# A minibinder against a helical face of 4-carboxymuconolactone decarboxylase

## The target and its site

The target was a 4-carboxymuconolactone decarboxylase from Streptomycetaceae, possibly a single domain of that protein.

Target sequence: MHTFGDSWTRTALSTHDRSLVSVAIAATLGAFEPLRGQLRIALNNGVTRDEIVDLFIHLAAYAGAARAFETYQVALSVFAENTSSNPVESA

The binder was a 90-residue miniprotein.

Starting sequence: MSLLEFTKKLRRRYNKATPQNIKDLKELLKALIRRYRATPPGSPLGKALKEEIRATKRAIKENKKALPEVNVGFDPTEAELEEEERRAAA

The site was helical and largely nonpolar, running from Val53 to Leu76 of the target. All structures described here, and all gains and losses in binding, were computed rather than measured.

The binder's helix 1 lay across the target's Ile57, Ala68 and Tyr72, while helix 2 helped surround the target's Phe69 and reached Glu70 and Gln73. Each step made several replacements in the best binder so far, the incumbent, and was judged against it.

## The surroundings of the target's Phe69

Step 1 changed aspartate 24 to alanine, glutamate 27 to arginine, leucine 28 to glutamine and leucine 32 to valine. The predicted call was sharply reduced binding, with no reliable pose. Both leucines had rested on the target's Phe69, which a polar glutamine and a shorter valine may have covered poorly.

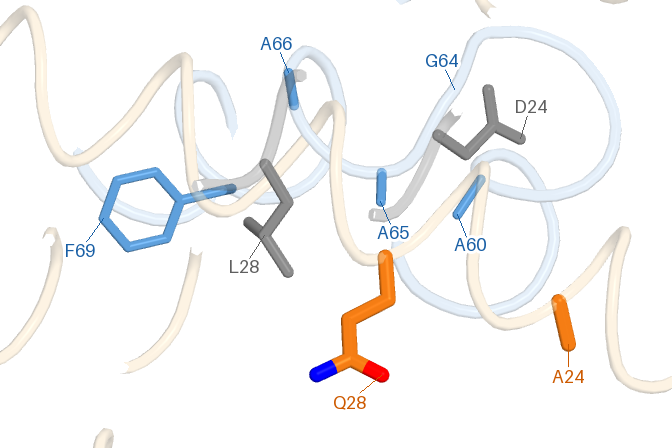
Leucine 28 to glutamine and aspartate 24 to alanine, overlaid on the earlier pose near the target's Ala65 and Phe69, with old side chains gray, new ones orange and target residues blue. Here and below, any dashes link polar atoms that lie close in one sampled model; the text goes by what most predictions agree on, which may be fewer bonds.

Step 2 changed phenylalanine 6 to leucine, leucine 10 to phenylalanine, leucine 28 to isoleucine and alanine 66 to valine. In this variant, the modelled interaction was greatly weakened and its geometry uncertain. The binder's Phe6 had touched the target's Val53, Phe56, Ile57, Ala68 and Tyr72, and an aromatic ring one turn along evidently did not compensate within this combination.

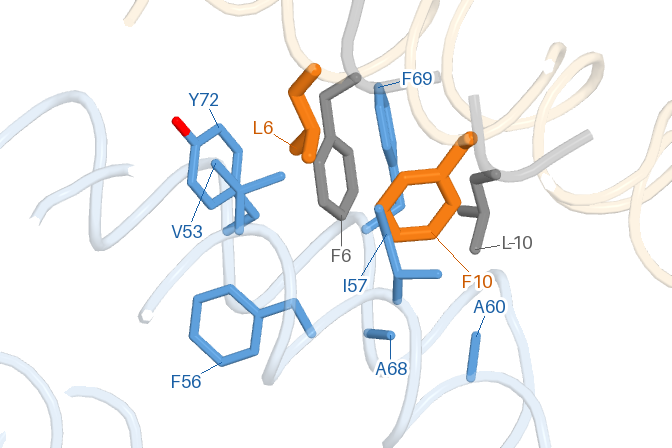
Phenylalanine 6 to leucine and leucine 10 to phenylalanine, beside the target's Ile57, Ala68, Phe69 and Tyr72.

Step 3 changed lysine 9 to asparagine, leucine 28 to isoleucine and leucine 32 to methionine. Binding was expected to fall steeply, and no dependable complex emerged. The substitutes for the leucines were still hydrophobic, so shape may have mattered around the target's Phe69, although Lys9, which had lain against the target's Ile57, also changed.

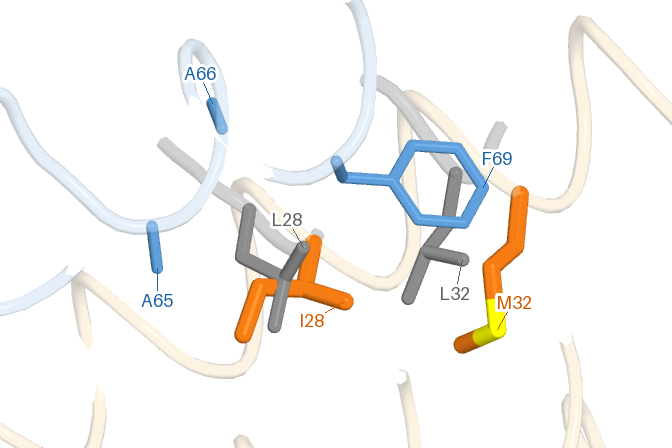
Leucine 28 to isoleucine and leucine 32 to methionine, with the target's Ala65, Ala66 and Phe69.

Step 4 changed lysine 9 to methionine, glutamate 27 to isoleucine and leucine 28 to tyrosine. The binder was predicted to be looser than the incumbent. Met9 stayed on the target's Ile57, and Tyr28 added the target's Ala66 to the leucine's contacts. However, the salt bridge from the binder's Arg34 to the target's Glu70 disappeared, perhaps outweighing the extra packing.

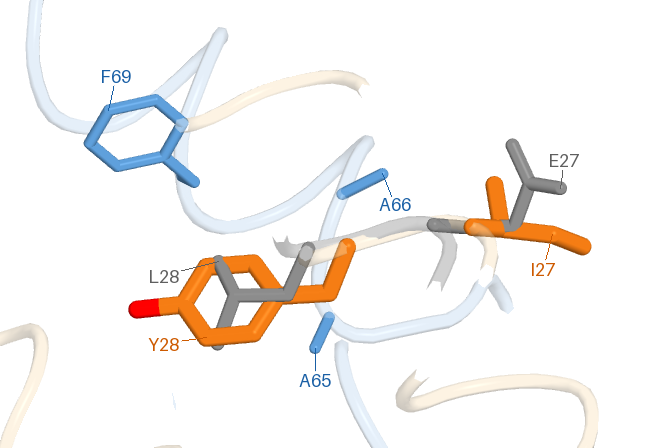
Leucine 28 to tyrosine and glutamate 27 to isoleucine, near the target's Ala65, Ala66 and Phe69.

## Helix 1 and the target's alanine patch

Step 5 changed phenylalanine 6 to alanine, leucine 10 to phenylalanine, aspartate 24 to proline and arginine 35 to aspartate. The prediction was much poorer binding, without a trustworthy pose. Alanine could hardly fill the space of Phe6, proline could disturb helix 2, and aspartate was probably too short to inherit the hydrogen bond from Arg35 to the target's Gln73.

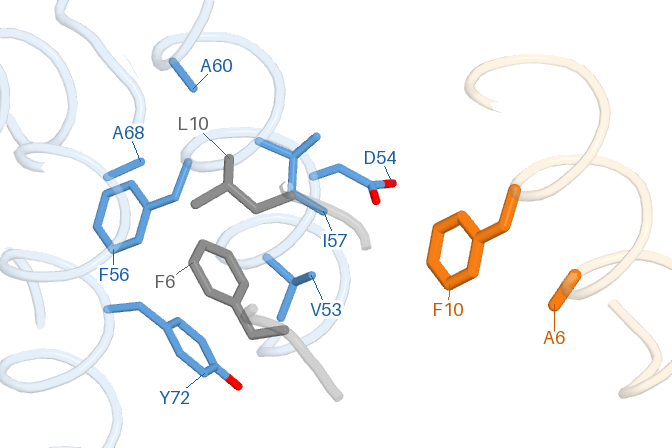
Phenylalanine 6 to alanine and leucine 10 to phenylalanine, overlaid on the earlier pose by the target's Phe56, Ile57 and Tyr72.

Step 6 changed phenylalanine 6 to leucine, arginine 34 to alanine and glutamate 51 to arginine. The computed interaction was severely weakened. Of the phenylalanine's partners, Leu6 retained only the target's Tyr72, and the binder's Leu10 slipped off the target's Ala68. Ala34 could form no salt bridge, and position 51 made no lasting contact in either form. Both packing and charge pairing had thus eroded.

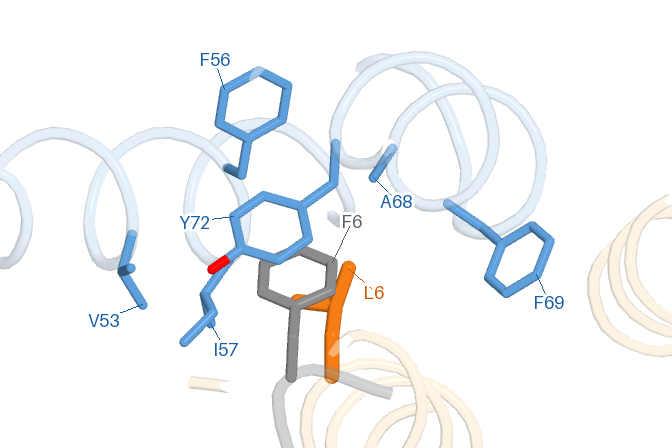
Phenylalanine 6 to leucine, among the target's Val53, Phe56, Ile57, Ala68 and Tyr72.

Step 7 changed leucine 10 to aspartate, tyrosine 14 to asparagine and leucine 32 to tryptophan. Expected binding dropped far below the incumbent's, and the binder could not be placed with confidence. Leu10 had covered the target's Ala65, Ala68 and Phe69, where burying a carboxylate would probably be costly. Tyr14 had hydrogen-bonded to the backbone of the target's Ala60.

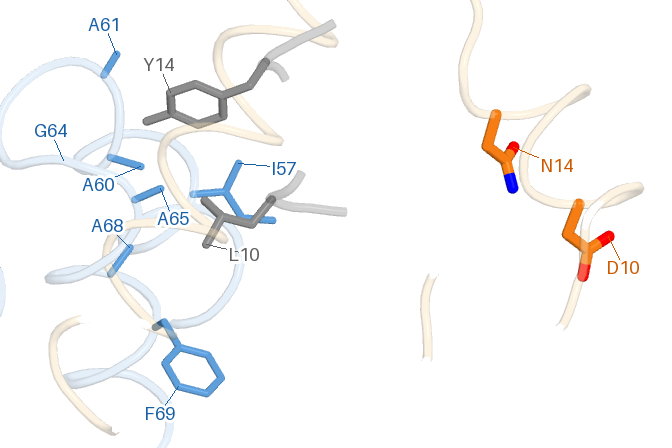
Leucine 10 to aspartate and tyrosine 14 to asparagine, overlaid on the earlier pose at the target's Ala60, Ala65 and Ala68.

Step 8 changed tyrosine 14 to phenylalanine, leucine 28 to isoleucine and arginine 35 to asparagine. The model indicated a far looser binder with no settled pose. The replacements removed the hydroxyl that bonded to the target's Ala60 and altered side chains on its Phe69, but their effects could not be separated.

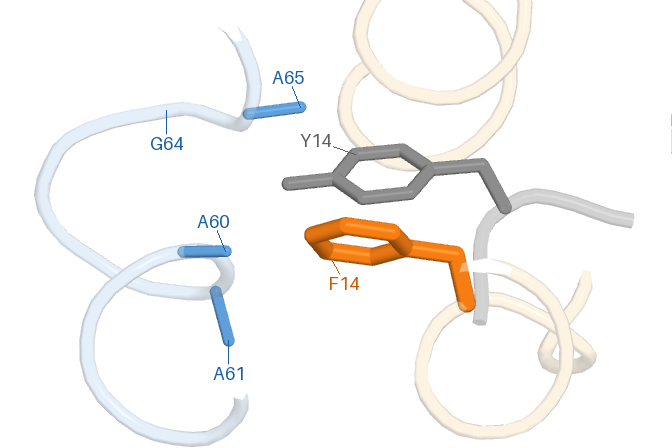
Tyrosine 14 to phenylalanine, beside the target's Ala60, Ala61, Gly64 and Ala65.

Step 9 changed arginine 13 to lysine, tyrosine 14 to phenylalanine and aspartate 24 to glutamine. The predicted call was enhanced binding, and this variant replaced the starting design as incumbent. Lys13 kept the target's Ile57 and added Ala61, while Phe14 traded the hydrogen bond for nonpolar contact with the target's Ala60. Where aspartate had only grazed the target's Ala65, the longer Gln24 hydrogen-bonded to its backbone. These gains apparently outweighed lost contacts from Phe6 to the target's Val53 and from Leu10 to its Ala65. Losing the hydroxyl was therefore unlikely to explain step 8 alone.

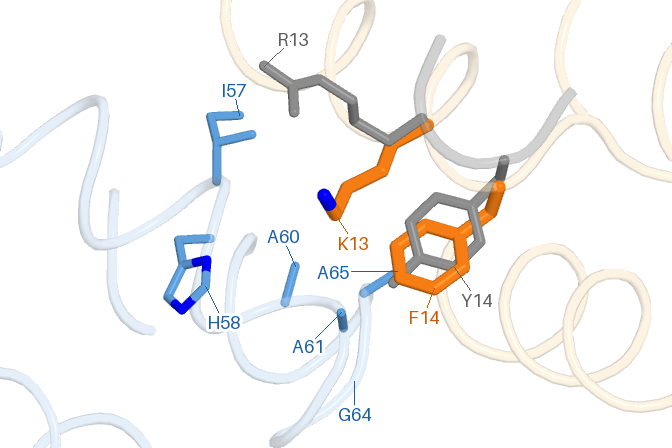
Tyrosine 14 to phenylalanine and arginine 13 to lysine, with the target's Ile57, Ala60, Ala61 and Ala65.

## Helix 2 and the target's polar edge

Step 10 changed lysine 13 to valine, phenylalanine 14 to tryptophan, leucine 28 to tryptophan and alanine 31 to tyrosine. The modelled interaction was greatly weakened. The larger rings all touched the target, but Val13 no longer reached the target's Ala61, Gln24 lost its hydrogen bond and Leu32 left the target's Phe69. The added bulk may have displaced neighbouring side chains.

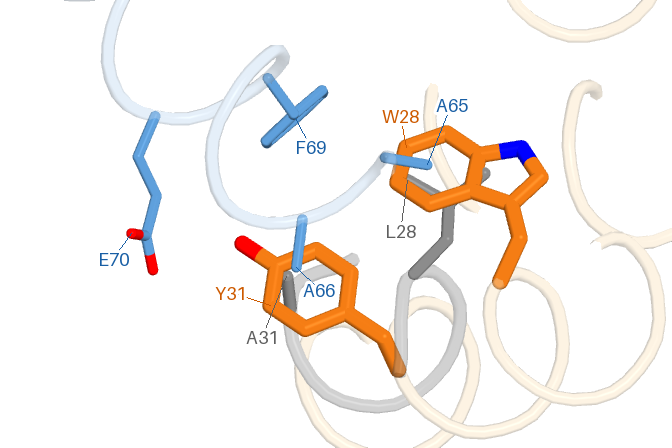
Leucine 28 to tryptophan and alanine 31 to tyrosine, near the target's Ala66, Phe69 and Glu70.

Step 11 changed lysine 9 to alanine, isoleucine 33 to leucine, arginine 35 to lysine and lysine 64 to glutamate. Binding was expected to increase, and all these replacements were carried forward. Ala9 still met the target's Ile57, and Lys35 preserved the hydrogen bond to the target's Gln73 while also packing against it. The binder's Phe14 gained the target's Ala61, though Leu10 withdrew from Ala68 and Phe69. Positions 33 and 64 made no stable target contact, so any contribution from them was presumably indirect.

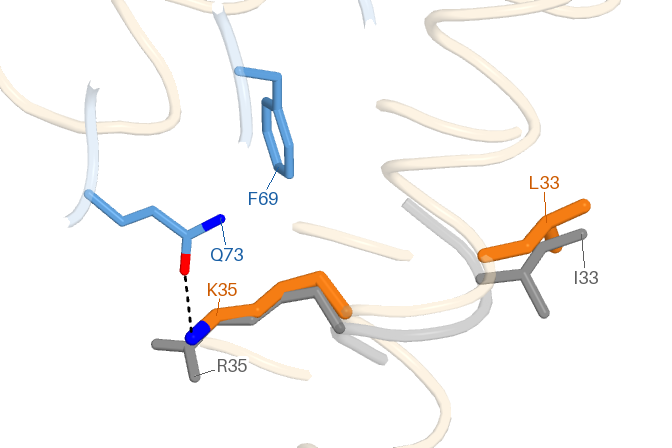
Arginine 35 to lysine and isoleucine 33 to leucine, with the target's Phe69 and Gln73.

Step 12 changed leucine 10 to phenylalanine, lysine 13 to arginine, glutamate 27 to proline and lysine 35 to tyrosine. The binder was predicted to be much looser, its placement unresolved. Leu10 now only brushed the target, but that need not have meant room for a ring. Proline may also have distorted helix 2, and Lys35, the partner of the target's Gln73, was gone.

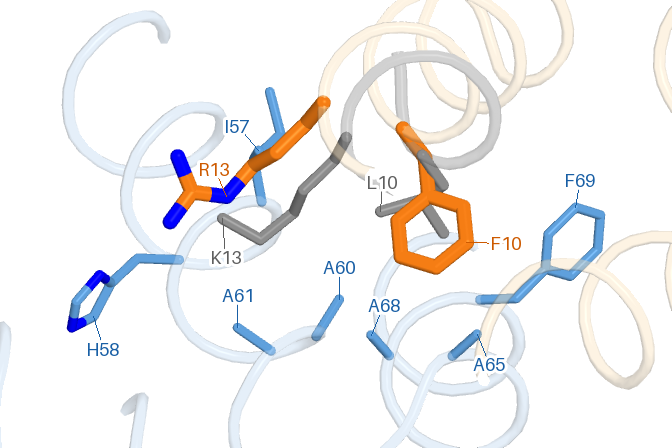
Leucine 10 to phenylalanine and lysine 13 to arginine, by the target's Ile57, Ala61 and Ala68.

## The binder's amino terminus and the helix pair

Step 13 changed methionine 1 to leucine, leucine 3 to asparagine, alanine 9 to isoleucine and alanine 31 to tryptophan. The prediction was heavily reduced binding and no credible pose. Leu3 had lain against the target's Phe69, Gln73 and Leu76, a mostly nonpolar surface ill suited to asparagine, and tryptophan may have crowded the target's Ala66 and Phe69.

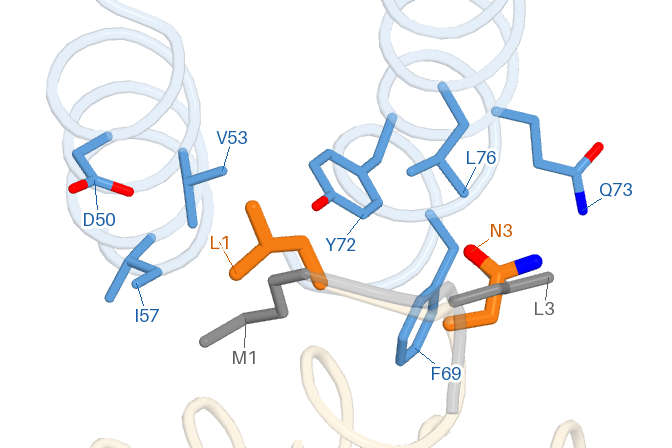
Leucine 3 to asparagine and methionine 1 to leucine, near the target's Val53, Tyr72 and Leu76.

Step 14 changed threonine 7 to lysine, glutamine 24 to isoleucine, leucine 28 to methionine and arginine 34 to valine. The computed interaction was much weaker, with an uncertain arrangement. Isoleucine and valine could supply neither the hydrogen bond to the target's Ala65 nor the salt bridge to its Glu70, which plausibly contributed.

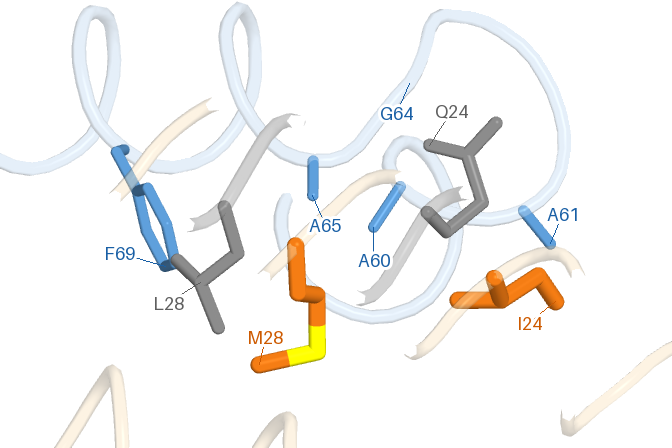
Leucine 28 to methionine and glutamine 24 to isoleucine, beside the target's Ala65 and Phe69.

Step 15 changed leucine 3 to asparagine, phenylalanine 6 to leucine, lysine 13 to arginine and leucine 28 to isoleucine. Binding was expected to decrease greatly, and no reliable complex formed in the model. Shrinking Phe6 while making position 3 polar probably undermined the packing around the target's Tyr72 and Leu76.

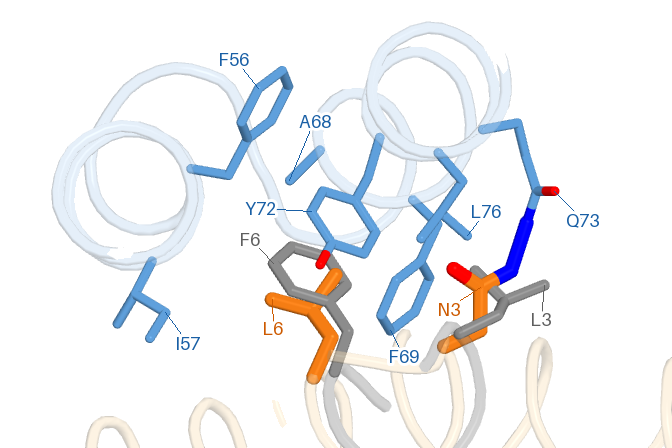
Phenylalanine 6 to leucine and leucine 3 to asparagine, with the target's Phe56, Phe69, Tyr72 and Leu76.

Step 16 changed lysine 13 to phenylalanine, glutamate 27 to isoleucine and alanine 31 to glutamate. The predicted result was a far looser binder. Ile27 gained packing on the target's Ala66, but Glu31 sat close to the target's Glu70, suggesting charge repulsion. Phe13 lost the target's Ile57, Phe14 its Ala61 and Leu28 its Phe69.

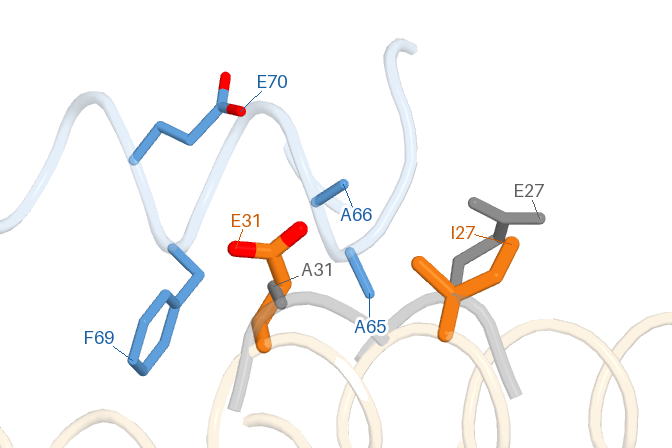
Alanine 31 to glutamate and glutamate 27 to isoleucine, near the target's Ala66, Phe69 and Glu70.

Step 17 changed leucine 10 to tyrosine, leucine 28 to valine, alanine 31 to tyrosine and leucine 32 to tryptophan. The predicted call was strongly reduced binding, without a dependable pose. All these positions had bordered the target's Phe69, which the new rings may have overcrowded.

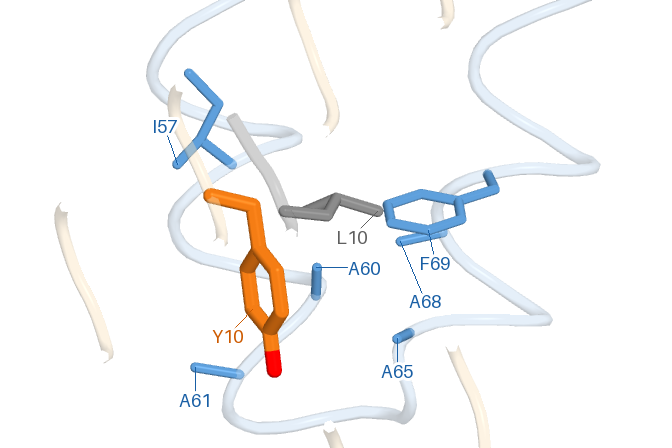
Leucine 10 to tyrosine, among the target's Ile57, Ala65, Ala68 and Phe69.

## The interface as a whole

The best design came from step 11 and also carried the replacements of step 9. Its modelled interface was confident, and it was predicted to bind far better than the starting design.

Final sequence: MSLLEFTKALRRKFNKATPQNIKQLKELLKALLRKYRATPPGSPLGKALKEEIRATKRAIKENEKALPEVNVGFDPTEAELEEEERRAAA

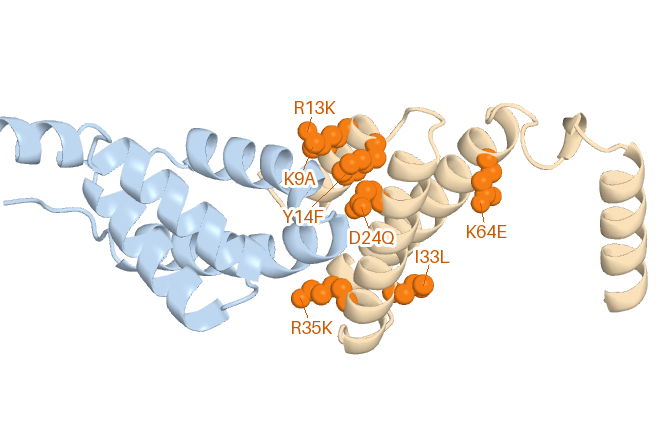
The final complex, with the target pale blue, the binder pale orange and side chains differing from the start as orange spheres.

Because no replacement was tested alone, preferences at individual positions remained inferences. The predictions favored a binder with phenylalanine at 6, against the target's Phe56, Ile57, Ala68 and Tyr72, and with Leu3, Leu28, a small Ala31 and Leu32 around the target's Phe69. Alanine sufficed at 9, while Lys13 and Phe14 covered the target from Ile57 to Ala65. At the margins, the favored binder offered its Met1 backbone to the target's Tyr72, Gln24 to the Ala65 backbone, Arg34 to Glu70 and Lys35 to Gln73.

The predictions disfavored combinations that shrank Phe6, made position 3 polar, put a ring or a charge at 10, or introduced proline into helix 2. They also argued against an acid near the target's Glu70 and against exchanging the leucines beside its Phe69, even for other hydrophobic residues.